# Fitting an antibody to a YggU family protein

An exposed β-strand offers a binder backbone groups to hydrogen-bond with, but reaching them means accommodating the side chains all around. On this target, a YggU family protein from Candidatus Woesearchaeota, those surroundings mix hydrophobic residues with long, charged lysines and arginines, and a helix lies alongside. A binder has to cover the greasy parts without burying polar groups that have no partner.

Our binder is an antibody Fv. Every structure and binding effect described here is a computer prediction, not a measurement.

Target sequence: MDAGKLSQEKQIRIIVKPNAKETKIIGIDEARNALRVDVAAPADKDKANKEVIKFFSRLLKKRVGIAHGLRSKEKILRVMD

Starting design: VH: QVQLQESGAEVMKPGASVKISCKATGYSITDHSMEWVKQRPGHGLEWIGEINPKYGTTYYNEKFKGKATFTADTSSNTAYMQLSSLTSEDSAVYYCARESRGDSYWGQGTTLTVSS VL: DIELTQSPATLSVTPGDSVSLSCRASQSVLDYLHWYQQKSHESPRLLIKYAKELASGIPSRFSGSGSGTDFTLSINSVETEDFGMYFCQQKLSSPYTFGGGTKLEIK

Modelled complex:
């Protein structure tokens, strides 16, 4: 996925798969219009959320929050700036 | 320089609807989400929700679903919030705000009085 | 929803005093915590963003600290223009809740 294109989006829908070996975007869920994301963190809400934020903030070079789904595998990220 | 100008104070009867405007100058509203905040004396500040005017996407605090409706008119660079089925609990000051790029811009506030 | 609890509710001080205002979150908000000042009949004014970053145009006597669940706004040597309401807000996750506020008033 092109980081420049993602950076243009104000919100990004993702579906998280925790307990992965590495954090990466693995594909697109066309039905949900969402990015499938492996997350290298336990399913623990705080740890998985920190890893998601860290990954996307580095990828997009912007602050990223979790607008919706803080306690869910399906999340809507908000790109700040 | 960025400025958010809200519409003037409103006095409304219970059961009516009202539409508050927030005109932006100094930037295009398609570049940033617009947030809405309620403030009642003694109840502090409550986040109502936000609209992304570029896509028309809205997100509401569950407490305000069915009460507040956000729209935007990109040609006039103006965001709107409609409040429906007014009750005395809706009497408050309402702000529009833009929080982005480390900057914070707030409208001057719109006082709504719902008089029984 | 993430609840923010501010304390104390009211803080009475003399100009020149140094003060600290507390904001506690019901769960971690990382550093996604902002502080606002609101004077009578005015819109909120951003003071501190992301727990510790001073907003543009804000005097250096204001500072923020904390992360996770416990946050502090400090005012070193309160000036007369500082009296008013202070609110914290978390913006990690929707709804972006505010604390109940601390009123800083002249003793």
């Amino acid at each position: 996925m092109d980081a420049g294109k993602l950076s243009q989006e104000k919100q990004i829908r993702i579906i998280v798969k925790p307990n992965a070996k590495e954090t990466k975007i693995i594909g697109i869920d066309e039905a949900r219009n969402a990015l499938r994301v492996d997350v290298a963190a336990p399913a623990d809400k705080d740890k998985a959320n920190k890893e998601v934020i860290k990954f996307f903030s580095r990828l997009l070079k912007k602050r990223v929050g979790i607008a919706h789904g803080l306690r869910s595998k399906e999340k809507i990220l908000r790109v700040m700036d | 320089q960025v400025q958010l100008q809200e519409s003037g104070a409103e006095v409304m009867k219970p059961g009516a609807s009202v539409k508050i405007s927030c005109k932006a100058t100094g930037y295009s509203i398609t570049d940033h989400s617009m947030e809405w905040v309620k403030q009642r004396p003694g109840h502090g500040l409550e986040w109502i929700g936000e609209i992304n005017p570029k896509y028309g996407t809205t997100y509401y605090n569950e407490k305000f679903k069915g009460k507040a409706t956000f729209t935007a008119d990109t040609s006039s660079n103006t965001a709107y919030m409609q409040l429906s089925s007014l009750t005395s609990e809706d009497s408050a000051v309402y702000y529009c705000a833009r929080e982005s790029r480390g900057d914070s811009y707030w409208g001057q506030g719109t006082t709504l009085t719902v008089s029984s | 929803d993430i609840e923010l609890t501010q304390s104390p509710a009211t803080l009475s001080v003399t100009p020149g005093d140094s003060v600290s205002l507390s904001c506690r979150a019901s769960q971690s908000v990382l550093d996604y915590l902002h502080w606002y000042q609101q004077k009578s009949h005015e819109s909120p004014r951003l003071l501190i963003k992301y727990a510790k970053e001073l907003a543009s145009g804000i005097p250096s006597r204001f500072s923020g600290s904390g992360s996770g669940t416990d946050f502090t706004l400090s005012i070193n040597s309160v000036e007369t223009e500082d009296f008013g309401m202070y609110f914290c807000q978390q913006k990690l996750s929707s709804p972006y809740t505010f604390g109940g506020g601390t009123k800083l008033e002249i003793k």

Binder residues are labelled VH or VL, and numbering runs sequentially along each chain instead of following an antibody scheme. In the starting model, CDR-L3 pairs with the target's backbone at Ile66 and Ala67. VH Glu50 forms a salt bridge with target Arg78, while VL Asp31 and VL Glu53 do the same with target Arg63. Each mutant is made from, and compared with, the best design so far, which we call the template.

## VL Tyr32Thr

VL Tyr32, in CDR-L1, rests against target Val64 and Met80 and hydrogen-bonds to the Val64 backbone. With threonine in its place, binding to the target probably deteriorates sharply.

The mutant has no reliable bound structure, so its contacts can't be read. A plausible explanation is that threonine is too short to replace either the ring's packing or the hydroxyl at its tip. The template stays as it is.

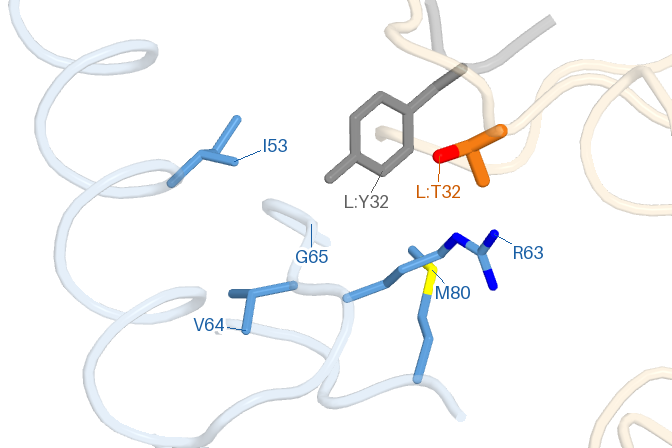
VL Tyr32Thr, with the old side chain in gray, the new one in orange, and target Ile53, Arg63, Val64, Gly65 and Met80 in blue. Dashes in these pictures mark polar contacts in a single prediction; a bond that most other predictions lack is treated as absent in the text.

## VL Tyr96Leu

In CDR-L3, VL Tyr96 only grazes target Ala67 and Arg78. The binder bearing Tyr96Leu is predicted to engage the target more tightly than the template does.

Leucine makes just a glancing contact with target Arg78, and VL Ser94 loses its packing against target Ala67. These contacts don't explain the gain, though a smaller side chain may give the neighbouring residues room to settle. This mutant becomes the template.

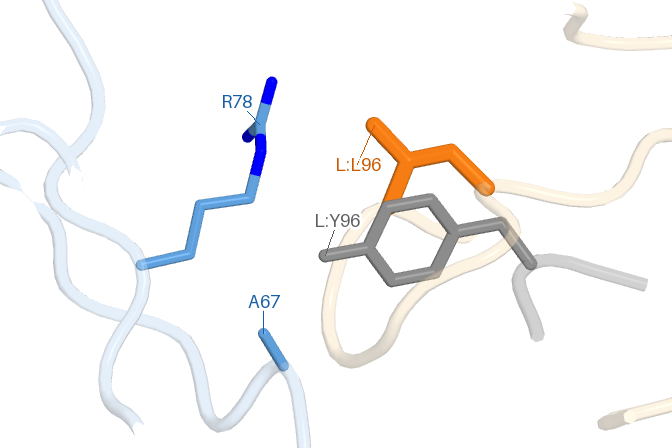
VL Tyr96Leu beside target Ala67 and Arg78.

## VH Ile29Phe

VH Ile29 belongs to CDR-H1 and makes no lasting contact with the target. According to the prediction, the Ile29Phe mutant binds about as well as the template.

Phenylalanine doesn't engage the target either, which is presumably why exchanging one hydrophobic side chain for another matters little. Isoleucine stays.

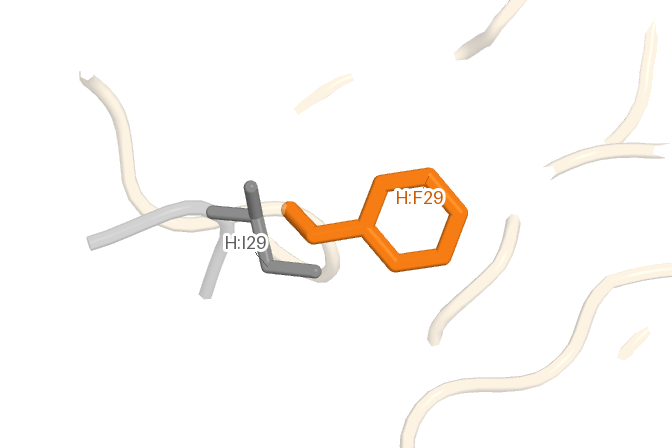
VH Ile29Phe, with no target residue close enough to be drawn.

## VH Glu35Trp

VH Glu35, in CDR-H1, is at the limit of contact with target Arg78. For the Glu35Trp mutant, we'd expect binding to be much weaker than the template's.

Tryptophan finds no steady partner on the target. Opposite charges attract even without close contact, so removing the acid near Arg78 may be costly, and the bulky indole may also disturb the surrounding loops. This substitution can't separate those effects, and it is dropped.

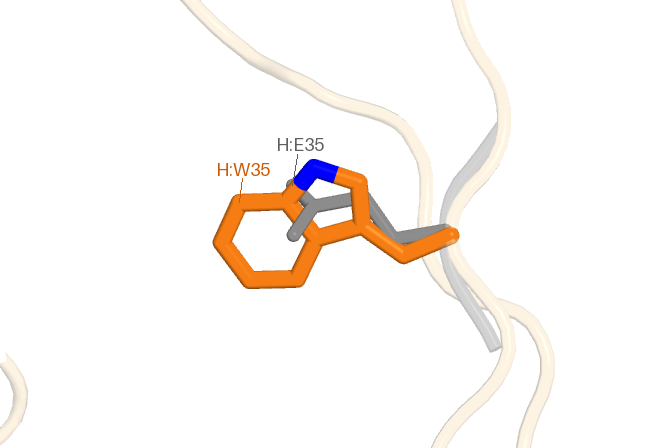
VH Glu35Trp, with the old binder laid onto the new pose and no target residue near enough to be drawn.

## VH Tyr59Arg

The ring of VH Tyr59, in CDR-H2, lies against target Lys10 and Gln11. When Tyr59Arg is introduced into the template, predicted binding is greatly weakened.

No trustworthy pose emerges for this mutant. Arginine likely gives up the ring's packing while bringing a positive charge toward the target's lysine. The template keeps its tyrosine.

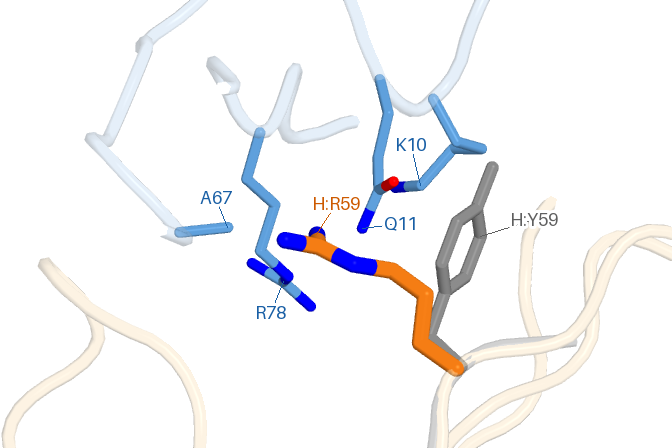
VH Tyr59Arg laid onto the earlier design's pose, with target Lys10, Gln11, Ala67 and Arg78.

## VL Tyr32Phe

In the current template, VL Tyr32 touches target Ile53, Val64 and Met80 and hydrogen-bonds to the Val64 backbone. The mutant assessed here is Tyr32Phe, which differs only by the hydroxyl, and its computed binding is weaker than the template's.

Phenylalanine keeps that packing and adds target Gly65, but it cannot make the hydrogen bond. The loss is milder than with threonine, which suggests that the ring and the hydroxyl each contribute. Tyrosine remains.

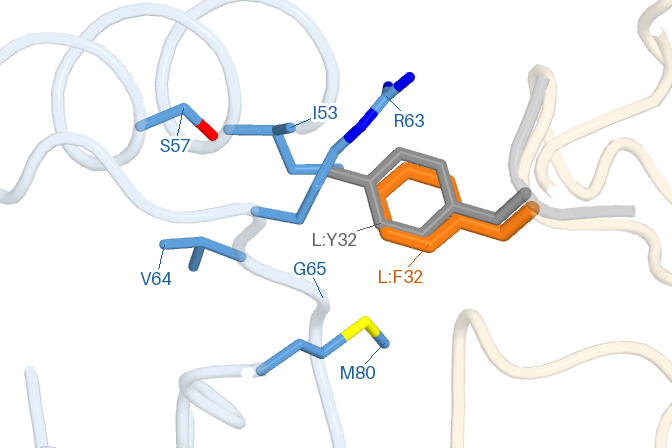
VL Tyr32Phe among target Ile53, Ser57, Arg63, Val64, Gly65 and Met80.

## VH Tyr55Leu

VH Tyr55, in CDR-H2, leans on target Gln8 and hydrogen-bonds to it. For the Tyr55Leu mutant, binding probably persists more or less unchanged.

Leucine merely brushes target Gln8 and Glu9. The lost hydrogen bond seems to be worth little, perhaps because water can readily satisfy a flexible glutamine at the edge of the site. The substitution is not carried forward.

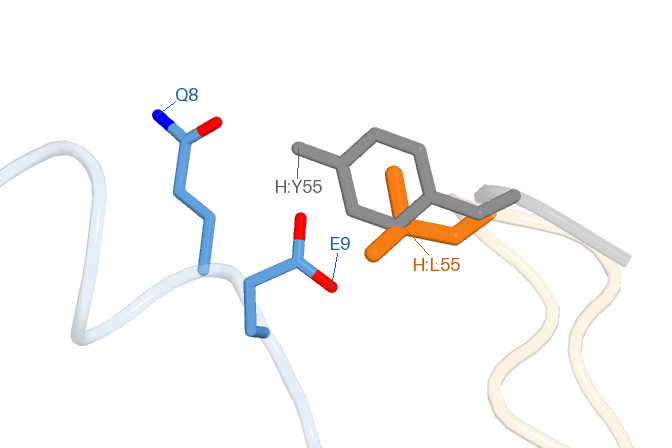
VH Tyr55Leu near target Gln8 and Glu9.

## VH Ser33Leu

VH Ser33, in CDR-H1, hydrogen-bonds to target Lys10 and, through its own backbone, to target Asp81. In the model, the binder bearing Ser33Leu engages the target more tightly than the template does.

Leucine trades those bonds for packing against target Lys10 and Arg78. Nearby, VH Glu35 gains a salt bridge with Arg78, VH Glu50 settles against the same arginine, and VH Tyr55 meets target Glu9. VL Ser93 loses a hydrogen bond to the backbone of target Ala67.

Lysine and arginine carry their charges on hydrocarbon stalks, and leucine probably benefits from covering that nonpolar surface. The substitution joins VL Tyr96Leu in the template.

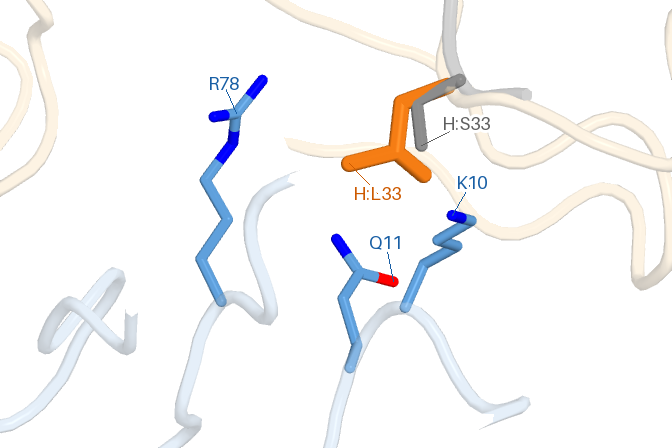
VH Ser33Leu with target Lys10, Gln11 and Arg78, the old binder laid onto the new pose.

## VL Tyr32Asn

VL Tyr32 now sits against target Arg63, Val64 and Met80, still bonded to the Val64 backbone. According to the prediction, the Tyr32Asn mutant binds far worse than the template.

Its placement on the target is too uncertain to interpret. Like threonine, asparagine can form hydrogen bonds, but it probably lacks the reach and broad surface that this position uses. The template is unchanged.

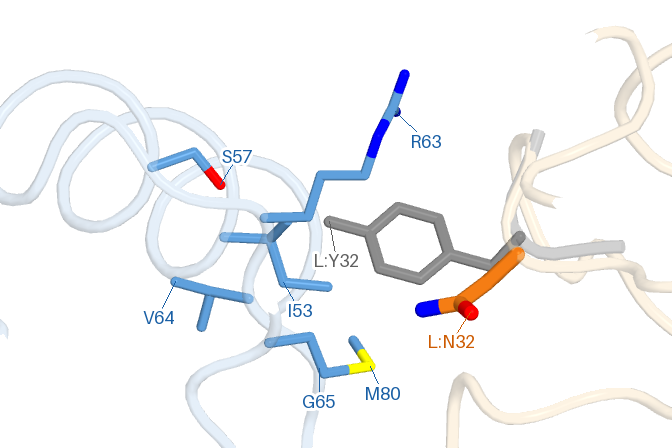
VL Tyr32Asn with target Ile53, Ser57, Arg63, Val64, Gly65 and Met80.

## VL Ser93Tyr

VL Ser93, in CDR-L3, hydrogen-bonds to the backbone of target Ile66 and touches target Leu70. For the Ser93Tyr mutant, we'd expect binding to be much stronger than the template's.

Tyrosine nestles against target Asn49, Ile53, Ile66 and Leu70, and hydrogen-bonds to Asp46 and Lys50 on the target's helix. The backbone of VL Ser28 also picks up Lys50, while target Gln11 gains packing from VH Leu33 and a hydrogen bond from VH Thr57. Target Arg78 loses its salt bridge with VH Glu35 and its packing with VH Glu50, but it is also no longer close to the like charge of VL Lys91.

The likely advantage is that tyrosine spans the space between strand and helix, covering hydrophobic surface while delivering its hydroxyl to polar partners. This mutant becomes the template.

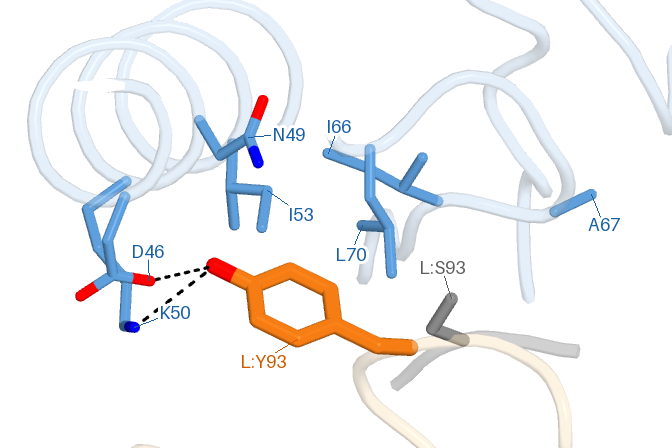
VL Ser93Tyr among target Asp46, Asn49, Lys50, Ile53, Ile66, Ala67 and Leu70.

## VL Ser28Tyr

VL Ser28, in CDR-L1, uses its backbone to hydrogen-bond with target Lys50. When Ser28Tyr is introduced into the template, modelled binding is weakened.

The new ring lies against Lys50, but the backbone bond disappears. VL Leu30 loses its hold on that lysine too, and VL Tyr93 no longer hydrogen-bonds to target Asp46 or Lys50. The added bulk appears to disrupt a network worth more than the new contact, so serine stays.

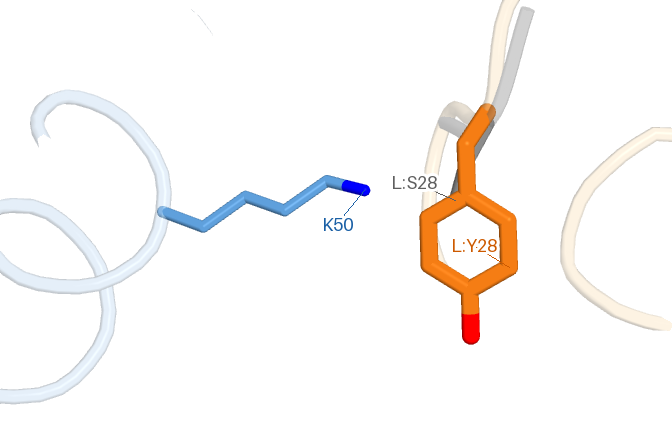
VL Ser28Tyr next to target Lys50.

## VL Ser94Thr

VL Ser94, in CDR-L3, pairs backbone to backbone with target Ile66, rests on target Ala67 and hydrogen-bonds to target Arg78. Here we assess Ser94Thr, which adds a methyl group, and its predicted binding is far weaker than the template's.

Threonine keeps the pairing and the packing, but hydrogen-bonds to the Ala67 backbone instead of Arg78. That arginine gains packing from VH Glu50 yet ends up near the positive VL Lys91. At the helix, VL Ser28 and VL Leu30 lose target Lys50, and VL Tyr93 loses its bond to target Asp46. The fit may be so close that a methyl shifts the wider interface. The substitution is dropped.

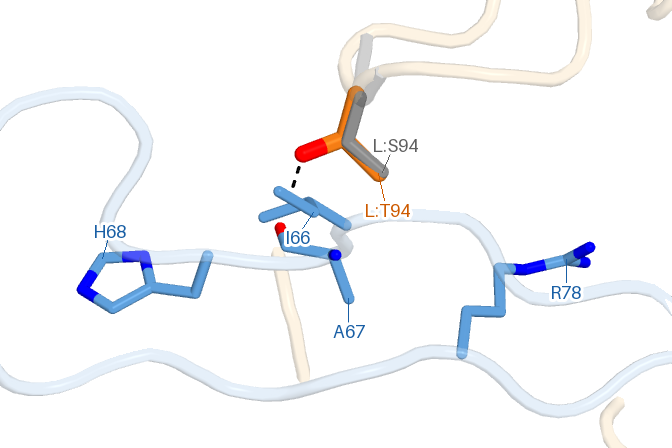
VL Ser94Thr with target Ile66, Ala67, His68 and Arg78.

## VL Tyr93Trp

VL Tyr93 contacts target Asn49, Ile53, Ile66 and Leu70 and hydrogen-bonds to target Asp46 and Lys50. For the Tyr93Trp mutant, binding probably deteriorates severely.

The prediction yields no dependable complex. Tryptophan may be too wide for a space that accommodates serine or tyrosine, and it has no hydroxyl to offer the helix. Tyrosine is retained.

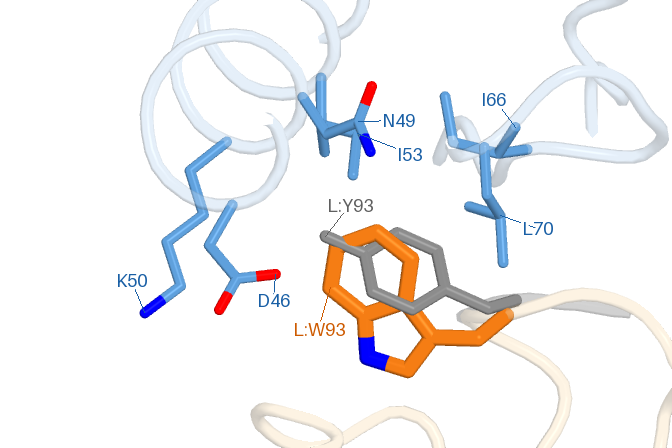
VL Tyr93Trp among target Asp46, Asn49, Lys50, Ile53, Ile66 and Leu70.

## VL Ser94Leu

The template's VL Ser94 still pairs with target Ile66, touches Ala67 and hydrogen-bonds to Arg78. The binder bearing Ser94Leu is expected to engage the target much less tightly than the template does.

Leucine preserves the backbone pairing and lies against Ala67 and Arg78, but the hydrogen bond to the arginine is gone and VL Lys91 again comes close to it. Elsewhere, the VH Asp31 backbone gains a bond to target Lys10, and VL Leu30 reaches target Ile53. In exchange, VH Leu33, VH Tyr59 and VL Ser28 lose target Gln11, His68 and Lys50, respectively.

As with threonine, a larger side chain seems to upset the arrangement around Arg78. Serine stays.

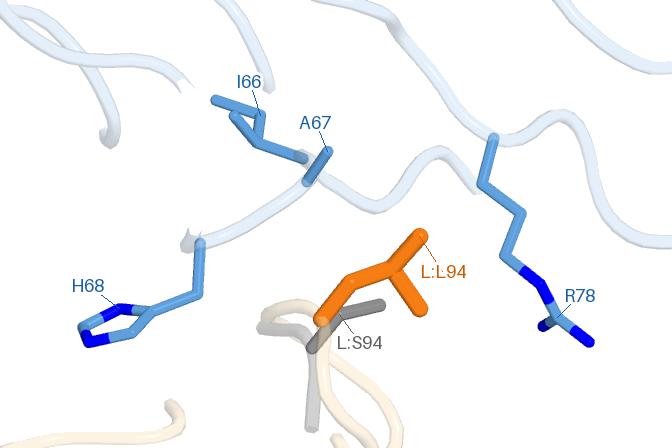
VL Ser94Leu with target Ile66, Ala67, His68 and Arg78.

## VH Asp31Ser

VH Asp31, in CDR-H1, makes only faint contact with target Lys10. According to the prediction, the Asp31Ser mutant binds much as the template does.

Serine's contact with the lysine is just as faint, suggesting that the negative charge contributes little here. The template keeps aspartate.

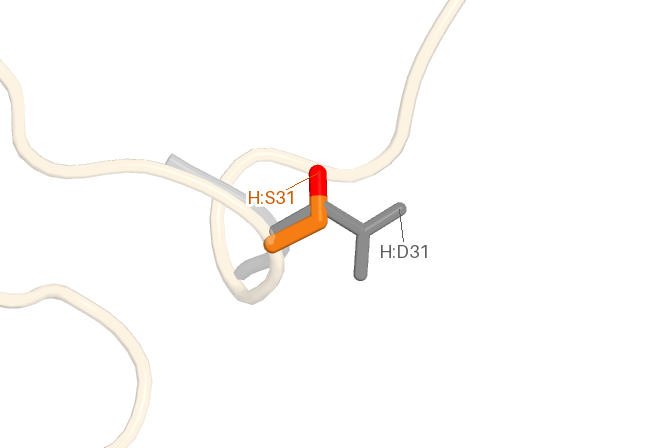
VH Asp31Ser, with no target residue close enough to be drawn.

## VH Ser33Leu with VL Ser93Tyr/Tyr96Leu

The best design overall carries VH Ser33Leu and VL Ser93Tyr/Tyr96Leu. It is predicted to bind far better than the starting design, and its interface is modelled with confidence.

Final design: VH: QVQLQESGAEVMKPGASVKISCKATGYSITDHLMEWVKQRPGHGLEWIGEINPKYGTTYYNEKFKGKATFTADTSSNTAYMQLSSLTSEDSAVYYCARESRGDSYWGQGTTLTVSS VL: DIELTQSPATLSVTPGDSVSLSCRASQSVLDYLHWYQQKSHESPRLLIKYAKELASGIPSRFSGSGSGTDFTLSINSVETEDFGMYFCQQKLYSPLTFGGGTKLEIK

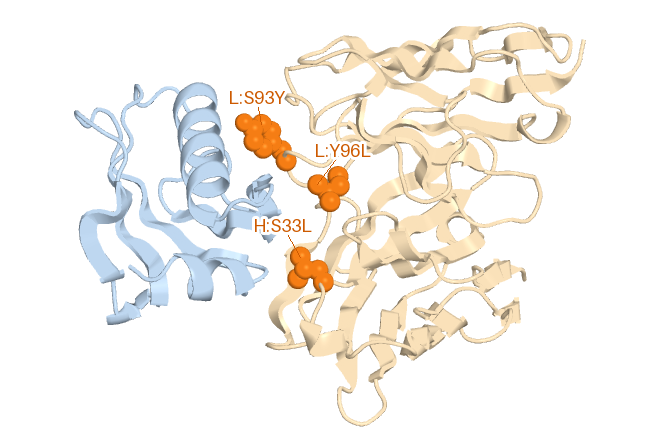
The whole final complex, with the target in pale blue, the binder in pale orange, and the side chains that differ from the start as orange spheres.

## What this target wants from a binder

The predictions favor a CDR-L3 that pairs with the backbone of target Ile66 through VL Leu92 and VL Ser94, supported by well-placed tyrosines. VL Tyr93 covers the hydrophobic surface between strand and helix and reaches target Asp46 and Lys50. VL Tyr32 combines ring packing with a hydrogen bond to the backbone of target Val64. At each of these positions, tyrosine outperforms every alternative tried, including another aromatic residue.

Around the target's basic residues, the models favor acids for the charges and nonpolar side chains for the stalks. VL Asp31 and VL Glu53 meet target Arg63, while VH Glu50 meets target Arg78. VH Leu33 and VL Leu96 lie against Arg78, and the small hydroxyl side chain of VL Ser94 hydrogen-bonds to it. VH Tyr59 adds a ring against target Gln11, His68 and Ile76.

The predictions argue against enlarging VL Ser94, crowding target Lys50 from VL position 28, replacing VH Glu35 with tryptophan, or putting arginine at VH position 59. The substitutions tried at VH positions 29, 31 and 55 make little difference. Above all, the predictions favor side chains that add contact while preserving the hydrogen bonds around target Lys50, Val64 and Arg78.